Shaping a nanobody against a beta-xylosidase C-terminal domain

A binding site made mostly of loops, with aromatic rings scattered among charged side chains, poses a mixed chemical problem: a binder has to cover the rings without burying polar groups that have no partner. The target here offers such a site. It is a beta-xylosidase C-terminal concanavalin A-like domain-containing protein from Opitutaceae, and the sequence may represent just one domain. All structures and binding outcomes below are computed predictions, and none comes from an experiment.

Target sequence: MRQPLLHGIDLGSPLRGGRTTRTATGLELEAGGADIWGHRDECHFAFTPVDGNFEASVRIHALSMADVYTKAGLMLRASLAEGSAHVMLLSFGDNQPRNRNNGGLEFQSRAETDGPCAGIYPPQPLPPQPDFPVHFPHVWLKLVRAGATFTALASSDGRAWRTFCVHQQELPTQAYLGLAVTSHHPEQTVRATFDPLTLADPT

Starting nanobody (VHH): QVQLVESGGGLVQSGDSLRLSCTASGRLDTNTILGWYRQAPGKRRELVADIKYYGVAYYADSVKGRFTISRDNTKDTVYLQMNSLKPEDTAVYYCNAEVKLENRHYWGKGTQVTVSS

Co-folded model of the target and the binder:
């Protein structure tokens, strides 16, 4: 188990640029961007190169909001191009529209570079009590890669993990793993704070 | 449910301009993407352009620099300004709303654009 150094960049030339700052307790990302969705992403991405299979986890300590759909999460990208294929387990901000409608978590993917995105909602997505509401700082995310199989999990205490989904997608063996944040509002930035990203070989 | 009503298609000459509009009925939120697709005879439906709620647009390479998409969120209307039209732009143009909350795409009935040389 290790905690790699993450290198921050902006993807998609957001109008308001972001920043990655190391803190005493982990990382802070400041991020703008219109969204992580569709054919191109506008976000801040703090990442490390990875090779092959892994188990990655992080606690999201806080996430401010510029929009109901402000999002932050664990992402694996095929490349650093703005339209890259990727998978992402994400949390929205702590807000009633999201917690009551399709839950506070979502899994998103772009199967082909420059292609459209798809989303997976929680197993029970219906109001008034969808699965996986979010209440910071009690949000842990985990992404496990075994070849083309991605298992996304979440926890509210960092100890008991629930499977969110299992997703099949081809991605390069050498890829970029990290923390992605978009404000979902091009004129505004948000702040997301994380404990250190934990990276391990899968068990 | 979202309904989409297009207007502005027609027959024009090469080099001319047209402006398509599409009005959505129903409540759109900040996660809704509006856009235009087109389908020429014998071809697959392809994305022409789309636009996110706050105005960030995406264009297919074949139309970049000639077409401009915009939206008016107070009227729930999306526009496609098509300049320097070519015979290759001849197609049925479909308005689309991607409503993320419902994980659905809604489609208009389409409007014909024909560009003669």
């Amino acid at each position: 188990m290790r905690q790699p150094l993450l290198h921050g960049i902006d993807l998609g030339s957001p109008l308001r640029g972001g920043r990655t700052t190391r803190t005493a307790t982990g990382l802070e990302l400041e991020a703008g961007g219109a969204d992580i969705w569709g054919h191109r992403d506008e976000c801040h991405f703090a990442f490390t190169p990875v090779d092959g299979n892994f188990e990655a986890s992080v606690r999201i300590h806080a996430l401010s909001m510029a929009d109901v759909y402000t999002k932050a999460g664990l992402m694996l990208r095929a490349s650093l191009a703005e339209g890259s294929a990727h998978v992402m387990l994400l949390s929205f901000g702590d807000n009633q529209p999201r917690n009551r409608n399709n839950g506070g978590l979502e899994f998103q993917s772009r199967a082909e570079t420059d292609g459209p995105c798809a989303g997976i909602y929680p197993p029970q997505p219906l109001p008034p009590q969808p699965d996986f509401p979010v209440h910071f700082p009690h949000v842990w995310l985990k992404l496990v890669r075994a070849g083309a199989t991605f298992t996304a999990l979440a926890s509210s205490d960092g100890r008991a993990w629930r499977t969110f989904c299992v997703h099949q997608q081809e991605l390069p063996t050498q890829a970029y793993l990290g923390l992605a944040v978009t404000s979902h509002h091009p004129e505004q930035t948000v702040r997301a704070t994380f404990d250190p990203l934990t990276l391990a070989d899968p068990t | 449910q979202v309904q989409l009503v297009e207007s502005g298609g027609g027959l024009v000459q090469s080099g001319d301009s047209l402006r398509l509009s599409c009005t959505a009925s129903g409540r759109l939120d900040t996660n809704t993407i509006l856009g235009w697709y087109r389908q020429a005879p014998g071809k697959r439906r392809e994305l022409v352009a789309d636009i996110k709620y706050y105005g960030v647009a995406y264009y297919a390479d074949s139309v970049k620099g000639r077409f401009t998409i915009s939206r008016d969120n107070t009227k729930d209307t999306v526009y496609l300004q098509m300049n320097s039209l070519k015979p290759e732009d001849t197609a049925v143009y479909y308005c689309n709303a991607e409503v993320k909350l419902e994980n659905r795409h809604y489609w208009g009935k389409g409007t014909q654009v024909t560009v003669s040389s």

Numbering runs sequentially along each chain and follows no antibody scheme. The site includes the target's aromatic W37, Y69 and Y121, its acidic D35 and D67, and its H39, R40 and H184. All three nanobody binding loops, CDR1 to CDR3, reach it. Each step makes one or more replacements in the reference, the best binder design so far.

1. What happens with T to Y at position 30, in CDR1? The variant ranks far lower than the starting design, which remains the reference. The binder's T30 hydrogen-bonds to target D67, whereas the tyrosine variant cannot be placed reliably on the target. Tyrosine also has a hydroxyl, but probably holds it too far from the backbone to serve the same partner.

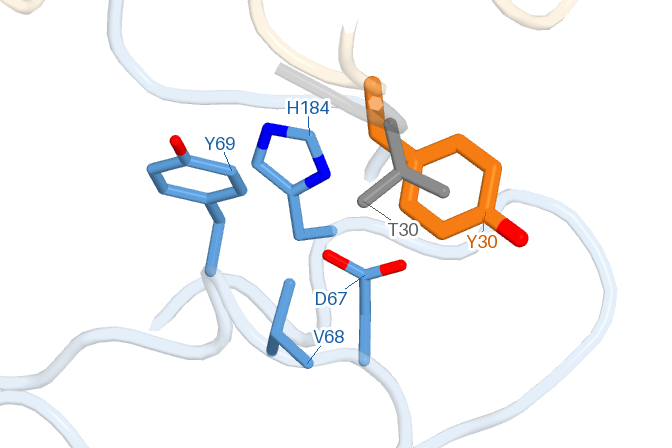
T to Y at position 30 beside target D67, Y69 and H184, with the old side chain gray, the new one orange and target residues blue. Here and below, any dashes link polar atoms that lie close in one sampled model; some don't hold up in repeat predictions, and the text doesn't count them.

2. What comes of combining D to R at position 29, in CDR1, with K to E at 100 and L to G at 101, in CDR3? This is a better predicted binder and becomes the reference. R29 only grazes target Y69, which D29 both packed against and hydrogen-bonded. E100 still lies against target W37, but trades lysine's salt bridge to target E106 for one to K71, and hydrogen-bonds to target H184, despite sitting near the like charge of target D35. G101 gives up leucine's contacts with target N101 and N102 and takes over the backbone hydrogen bond to target Y121 from position 100. Elsewhere, binder N103 exchanges packing against target Y121 for a bond to the G119 backbone, and binder N31 loses its bond to target H184. No single replacement can take the credit.

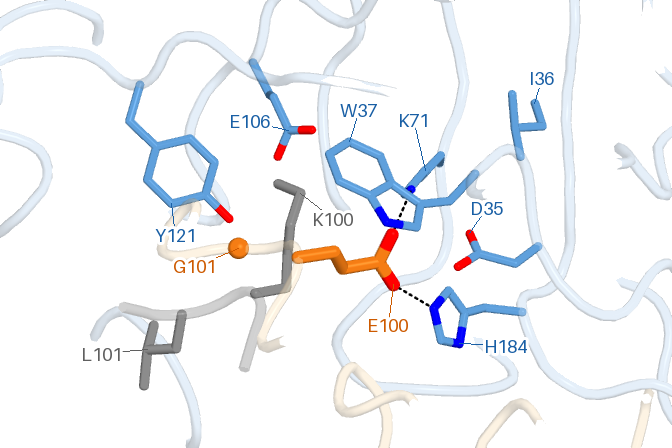
K to E at position 100 and L to G at 101, with target D35, W37, K71, E106, Y121 and H184.

3. How does Y to D at position 58, in CDR2, fare? It brings a large predicted loss and is dropped. Y58 rests against target H39 and R40, and with aspartate no dependable binding arrangement emerges. An acid might seem a natural partner for arginine, but the ring's broad surface appears to matter more.

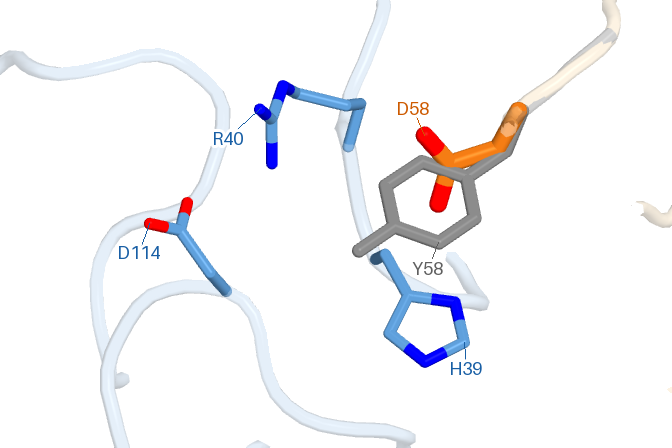
Y to D at position 58, overlaid on the earlier design's pose near target H39 and R40.

4. What does N to V at position 31, in CDR1, do? The modelled interface deteriorates sharply, so N31 stays. Asparagine lies against target Y69, while valine leaves the binder's placement uncertain. Valine can pack on rings too, so its branched shape or lack of a polar amide may be the difficulty.

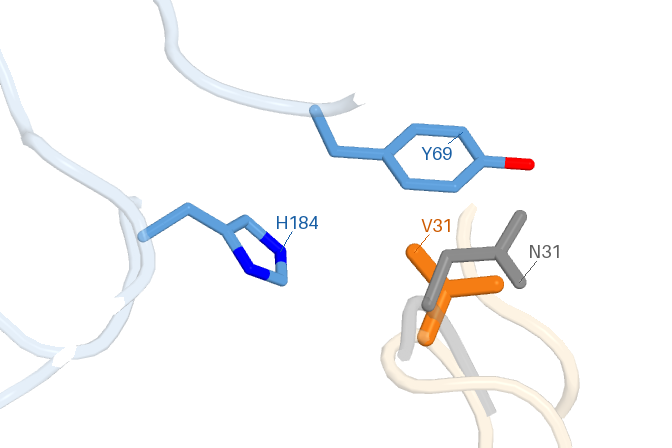
N to V at position 31, with target Y69 and H184.

5. Where does G to F at position 101 leave the design? It ranks far lower, and glycine is kept. Phenylalanine packs against target Y121, but glycine's backbone hydrogen bond to that residue disappears. The bulky ring may shift the loop, gaining side-chain contact at the expense of backbone fit.

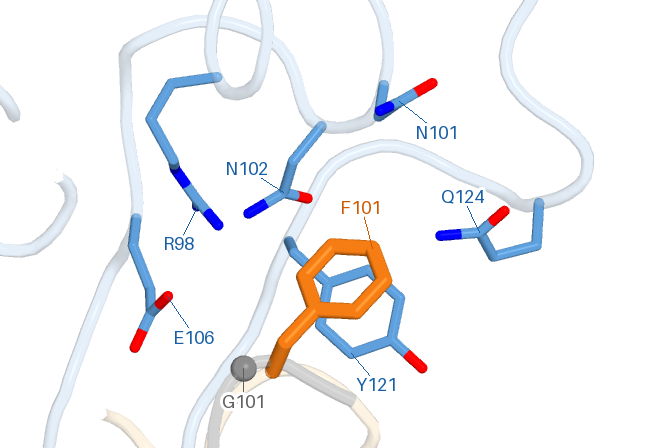
G to F at position 101, with target N101, N102, E106 and Y121.

6. What follows from E to P at position 100? The modelled interface improves, and proline joins the reference. Glutamate's salt bridge to target K71 and hydrogen bond to target H184 go, as does its charge near target D35. Proline keeps the packing against target W37 and adds a backbone hydrogen bond to target Y121. Binder N103 also regains contact with that tyrosine, while binder T30 loses packing against target D67. A neutral, rigid residue plausibly covers the tryptophan without repulsion and steadies the loop.

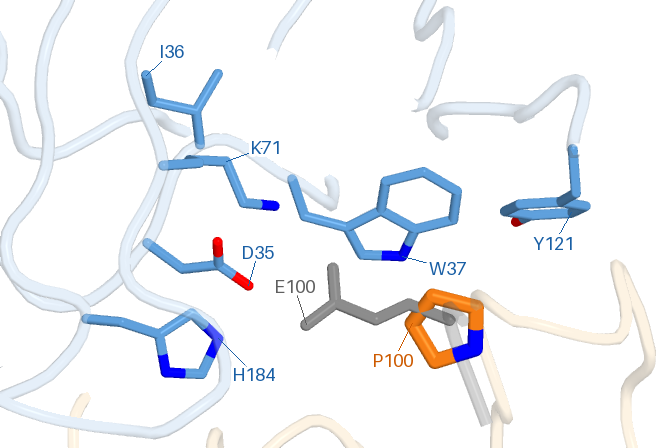
E to P at position 100, with target D35, W37, K71, Y121 and H184.

7. How does the design respond to D to S at position 50, in CDR2? The replacement is predicted to be very damaging and is discarded. D50 makes only glancing contact with target H39, yet the serine variant has no trustworthy placement. The contacts do not explain so large an effect.

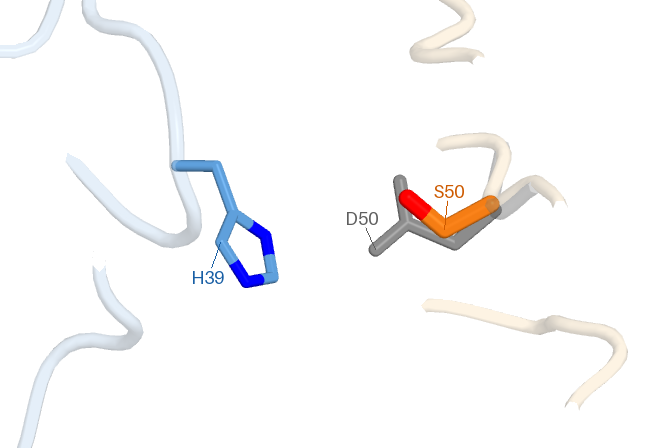
D to S at position 50, overlaid on the earlier design's pose beside target H39.

8. What is the effect of Y to E at position 54, in CDR2? The result is a much poorer predicted binder, and the reference stands. Y54 hydrogen-bonds to target D67 and lies against target H184, H185 and P186. With glutamate the complex becomes uncertain, probably because the ring is gone and a negative charge would approach an aspartate.

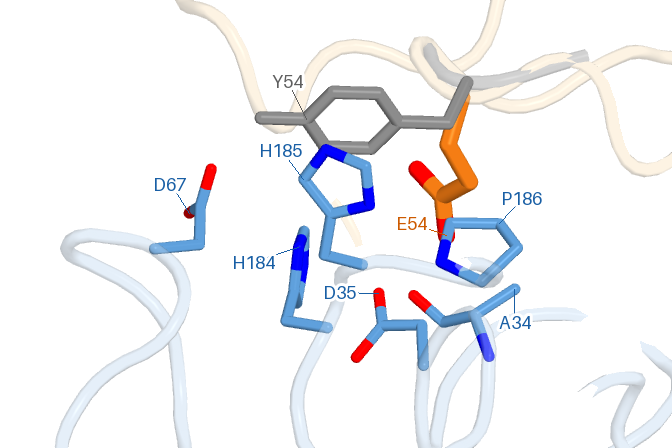
Y to E at position 54, overlaid on the earlier design's pose near target D67, H184, H185 and P186.

9. What about V to T at position 56, also in CDR2? It gives a predicted gain and is carried forward. Both side chains pack against target A34, so the contacts reveal no cause. Threonine has nearly valine's shape, and its hydroxyl may be more comfortable in partly watery surroundings.

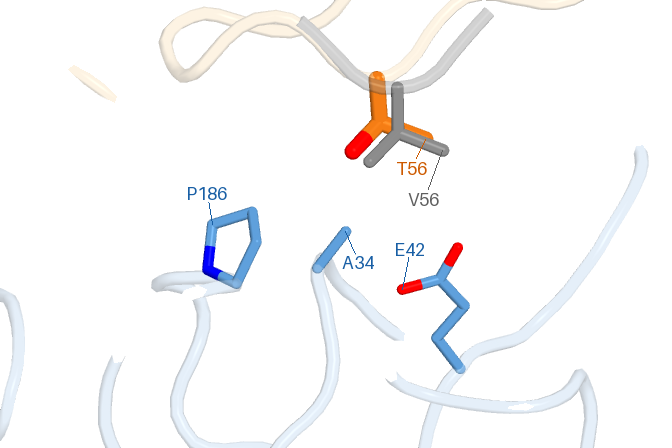
V to T at position 56, with target A34, E42 and P186.

10. How do N to T at position 31, Y to R at 54 and E to W at 102 fare together? They rank far lower, and none is kept. In the reference, N31 meets target Y69, Y54 engages target D67 and H184 to P186, and E102, in CDR3, just brushes target Y121. The variant finds no convincing fit. Steps 4 and 8 make positions 31 and 54 suspects, but the effects cannot be separated.

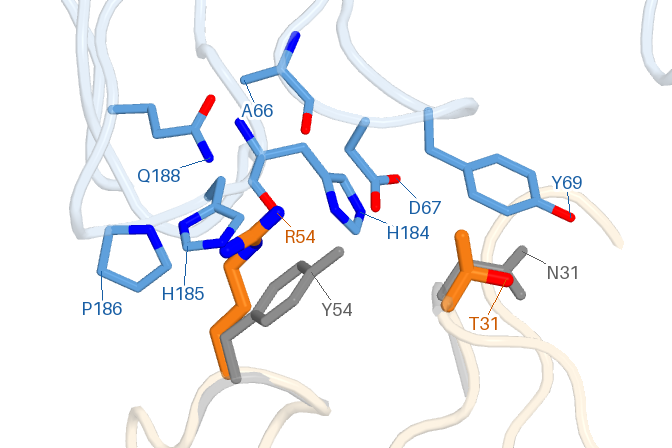
Y to R at position 54 and N to T at 31, overlaid on the earlier design's pose near target D67, Y69 and H184 to P186.

11. What does N to S at position 103, in CDR3, change? The ranking is about level, and the reference keeps asparagine. N103 hydrogen-bonds to the backbone of target G119, while the shorter serine only skims target G119 and Y121. That bond therefore seems to contribute little.

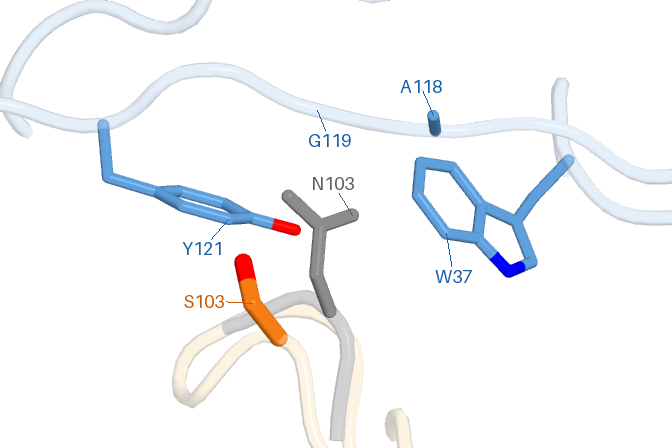
N to S at position 103, with target W37, A118, G119 and Y121.

12. What happens with Y to E at position 58? A large predicted loss follows, so tyrosine stays. The ring's packing against target H39 and R40 gives way to an unresolved binding arrangement. Glutamate reaches farther than the aspartate of step 3, which suggests that extra length does not let an acid stand in for the ring.

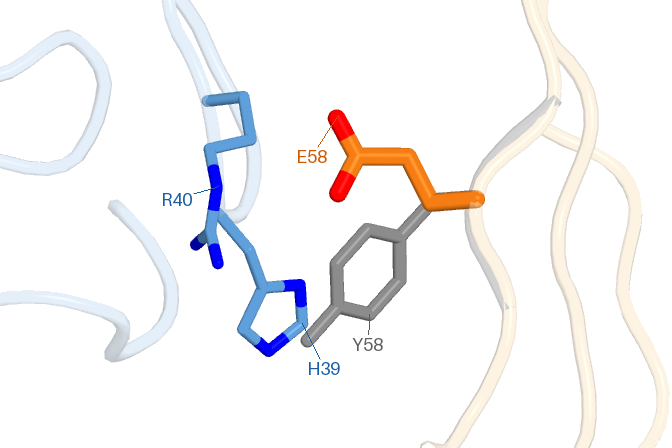
Y to E at position 58, overlaid on the earlier design's pose beside target H39 and R40.

13. How does T to H at position 30 compare? It is predicted to be tolerated, with no clear advantage, and T30 remains. Histidine preserves the hydrogen bond to target D67 and adds packing against target D67 and Y69. Read alongside step 1, this suggests that a ring is acceptable if its polar group can meet the aspartate.

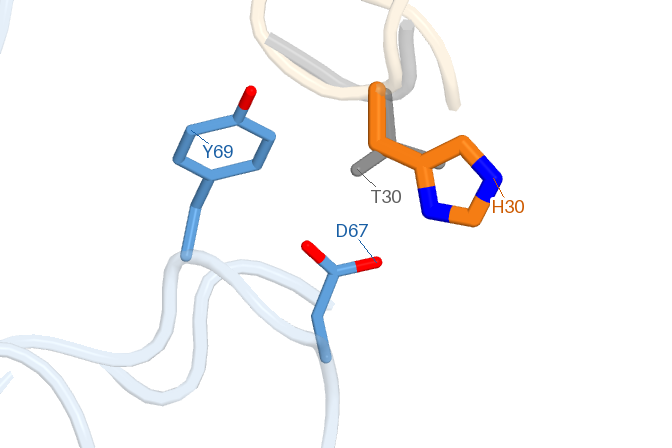
T to H at position 30, with target D67 and Y69.

14. What comes of E to Q at position 98, in CDR3? The modelled interface deteriorates greatly, and glutamate is retained. E98 packs against target W37 and hydrogen-bonds to it, whereas glutamine hardly reaches it. Binder Y58 also loses its packing against target R40. The two side chains are similar in size, so the carboxylate is probably the better acceptor for the tryptophan's NH.

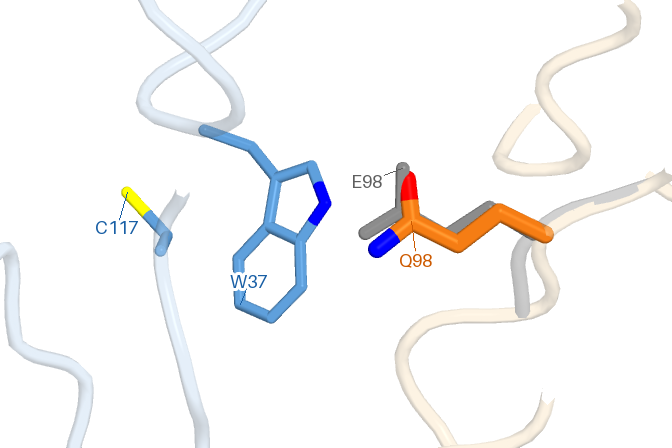
E to Q at position 98, with target W37 and C117.

15. Where do T to V at position 30, I to K at 33 and P to R at 100 lead? They make a far poorer predicted binder and are set aside. T30 bonds to target D67, while I33, in CDR1, and P100 both lie against target W37. The variant cannot be positioned with confidence. Valine lacks the hydroxyl, and the other replacements would bring long, charged chains to the tryptophan, so any of them could contribute.

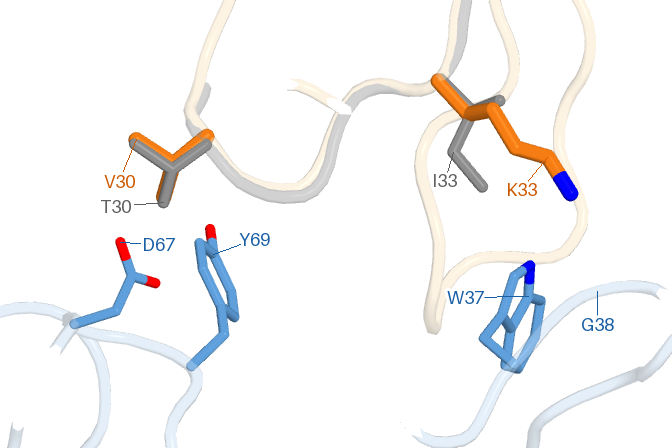
T to V at position 30 and I to K at 33, overlaid on the earlier design's pose near target W37, D67 and Y69.

16. What results from I to Q at position 33, T to V at 56 and P to E at 100? The combination ranks far below the reference and is dropped. Q33 keeps only a trace of isoleucine's contact with target W37. V56 touches target P186 as well as A34. E100 still covers target W37 and restores the salt bridge to target K71, but again sits near target D35. Binder K52 loses its hydrogen bond to the W37 backbone. A looser fit around the tryptophan is a plausible cause, though the gains of steps 6 and 9 are also undone.

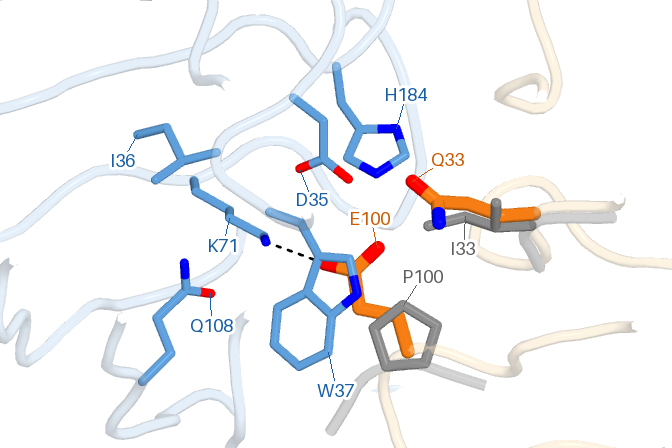
P to E at position 100 and I to Q at 33, with target D35, W37, K71 and H184.

17. What does Y to H at position 54 do? It is predicted to be highly damaging, and the reference is unchanged. Histidine still packs against target H185 and P186 and bonds to the backbone of target H184. However, it loses tyrosine's hydrogen bond to target D67 and the packing against D67 and H184. The smaller ring apparently cannot span both target loops.

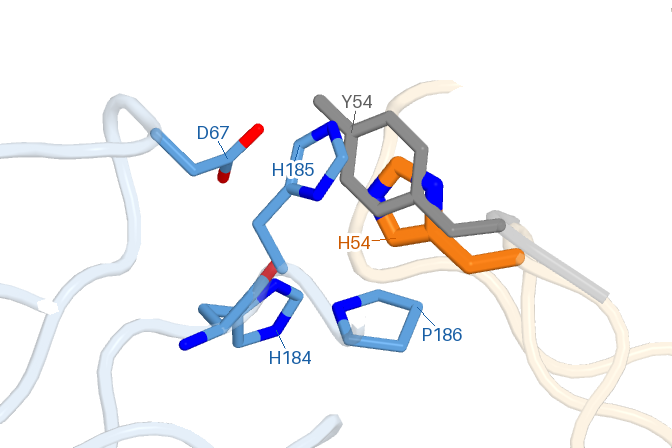
Y to H at position 54, with target D67, H184, H185 and P186.

18. How does Y to A at position 54 fare? It too ranks far lower, and tyrosine is kept. No reliable complex emerges, and a methyl group could neither bond to target D67 nor cover target H184 to P186. Since alanine adds no charge, losing tyrosine's own interactions seems enough to cause the drop.

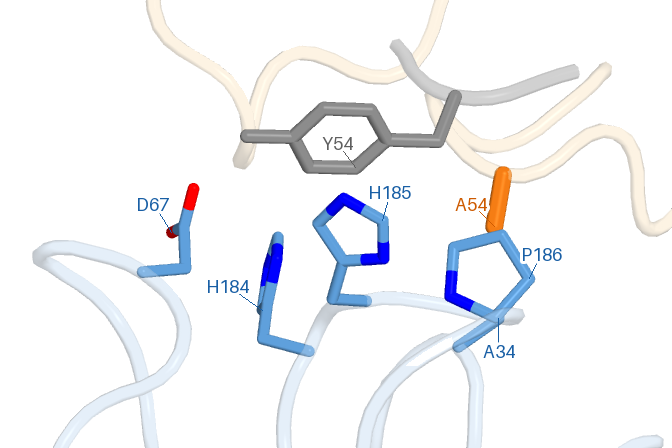
Y to A at position 54, overlaid on the earlier design's pose near target D67, H184, H185 and P186.

The best design overall is the reference set in step 9. Relative to the start, it carries D to R at position 29, V to T at 56, K to P at 100 and L to G at 101. It ranks far higher than the starting nanobody, and its interface is predicted with confidence.

Final sequence: QVQLVESGGGLVQSGDSLRLSCTASGRLRTNTILGWYRQAPGKRRELVADIKYYGTAYYADSVKGRFTISRDNTKDTVYLQMNSLKPEDTAVYYCNAEVPGENRHYWGKGTQVTVSS

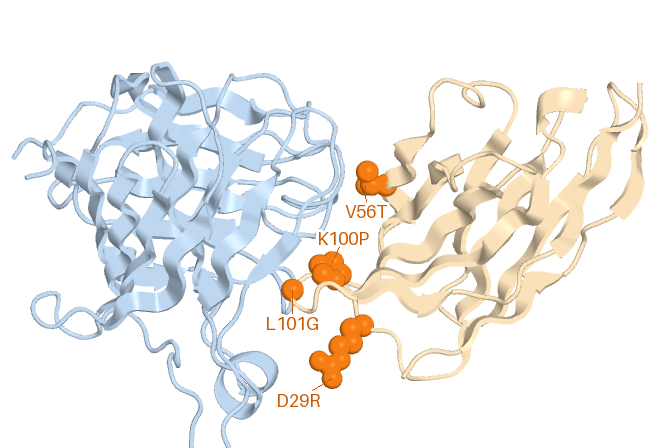
The whole final complex, with the target pale blue, the binder pale orange and side chains that differ from the start as orange spheres.

The predictions favor a binder that surrounds target W37 closely, with a carboxylate at position 98, proline at 100 and probably a nonpolar side chain at 33, although that position is never changed alone. Binder K52 completes this patch by bonding to the tryptophan's backbone and packing against target D35. In CDR2, they favor tyrosine at 54 to link target D67 with the H184 to P186 loop, tyrosine at 58 against target H39 and R40, threonine over valine at 56, and aspartate over serine at 50.

In CDR1, position 30 suits threonine or histidine as a hydrogen-bond partner for target D67, and position 31 suits asparagine against target Y69. Binder R29 also rests on that ring in the final model, but its separate value is unknown. In CDR3, position 103 accepts either asparagine or serine.

The predictions disfavor acids in place of either interface tyrosine, a smaller side chain at 54, tyrosine at 30, valine at 31, glutamine at 98 and phenylalanine in place of glycine at 101. At position 100, they prefer compact, neutral packing to a salt bridge that brings an acid close to target D35.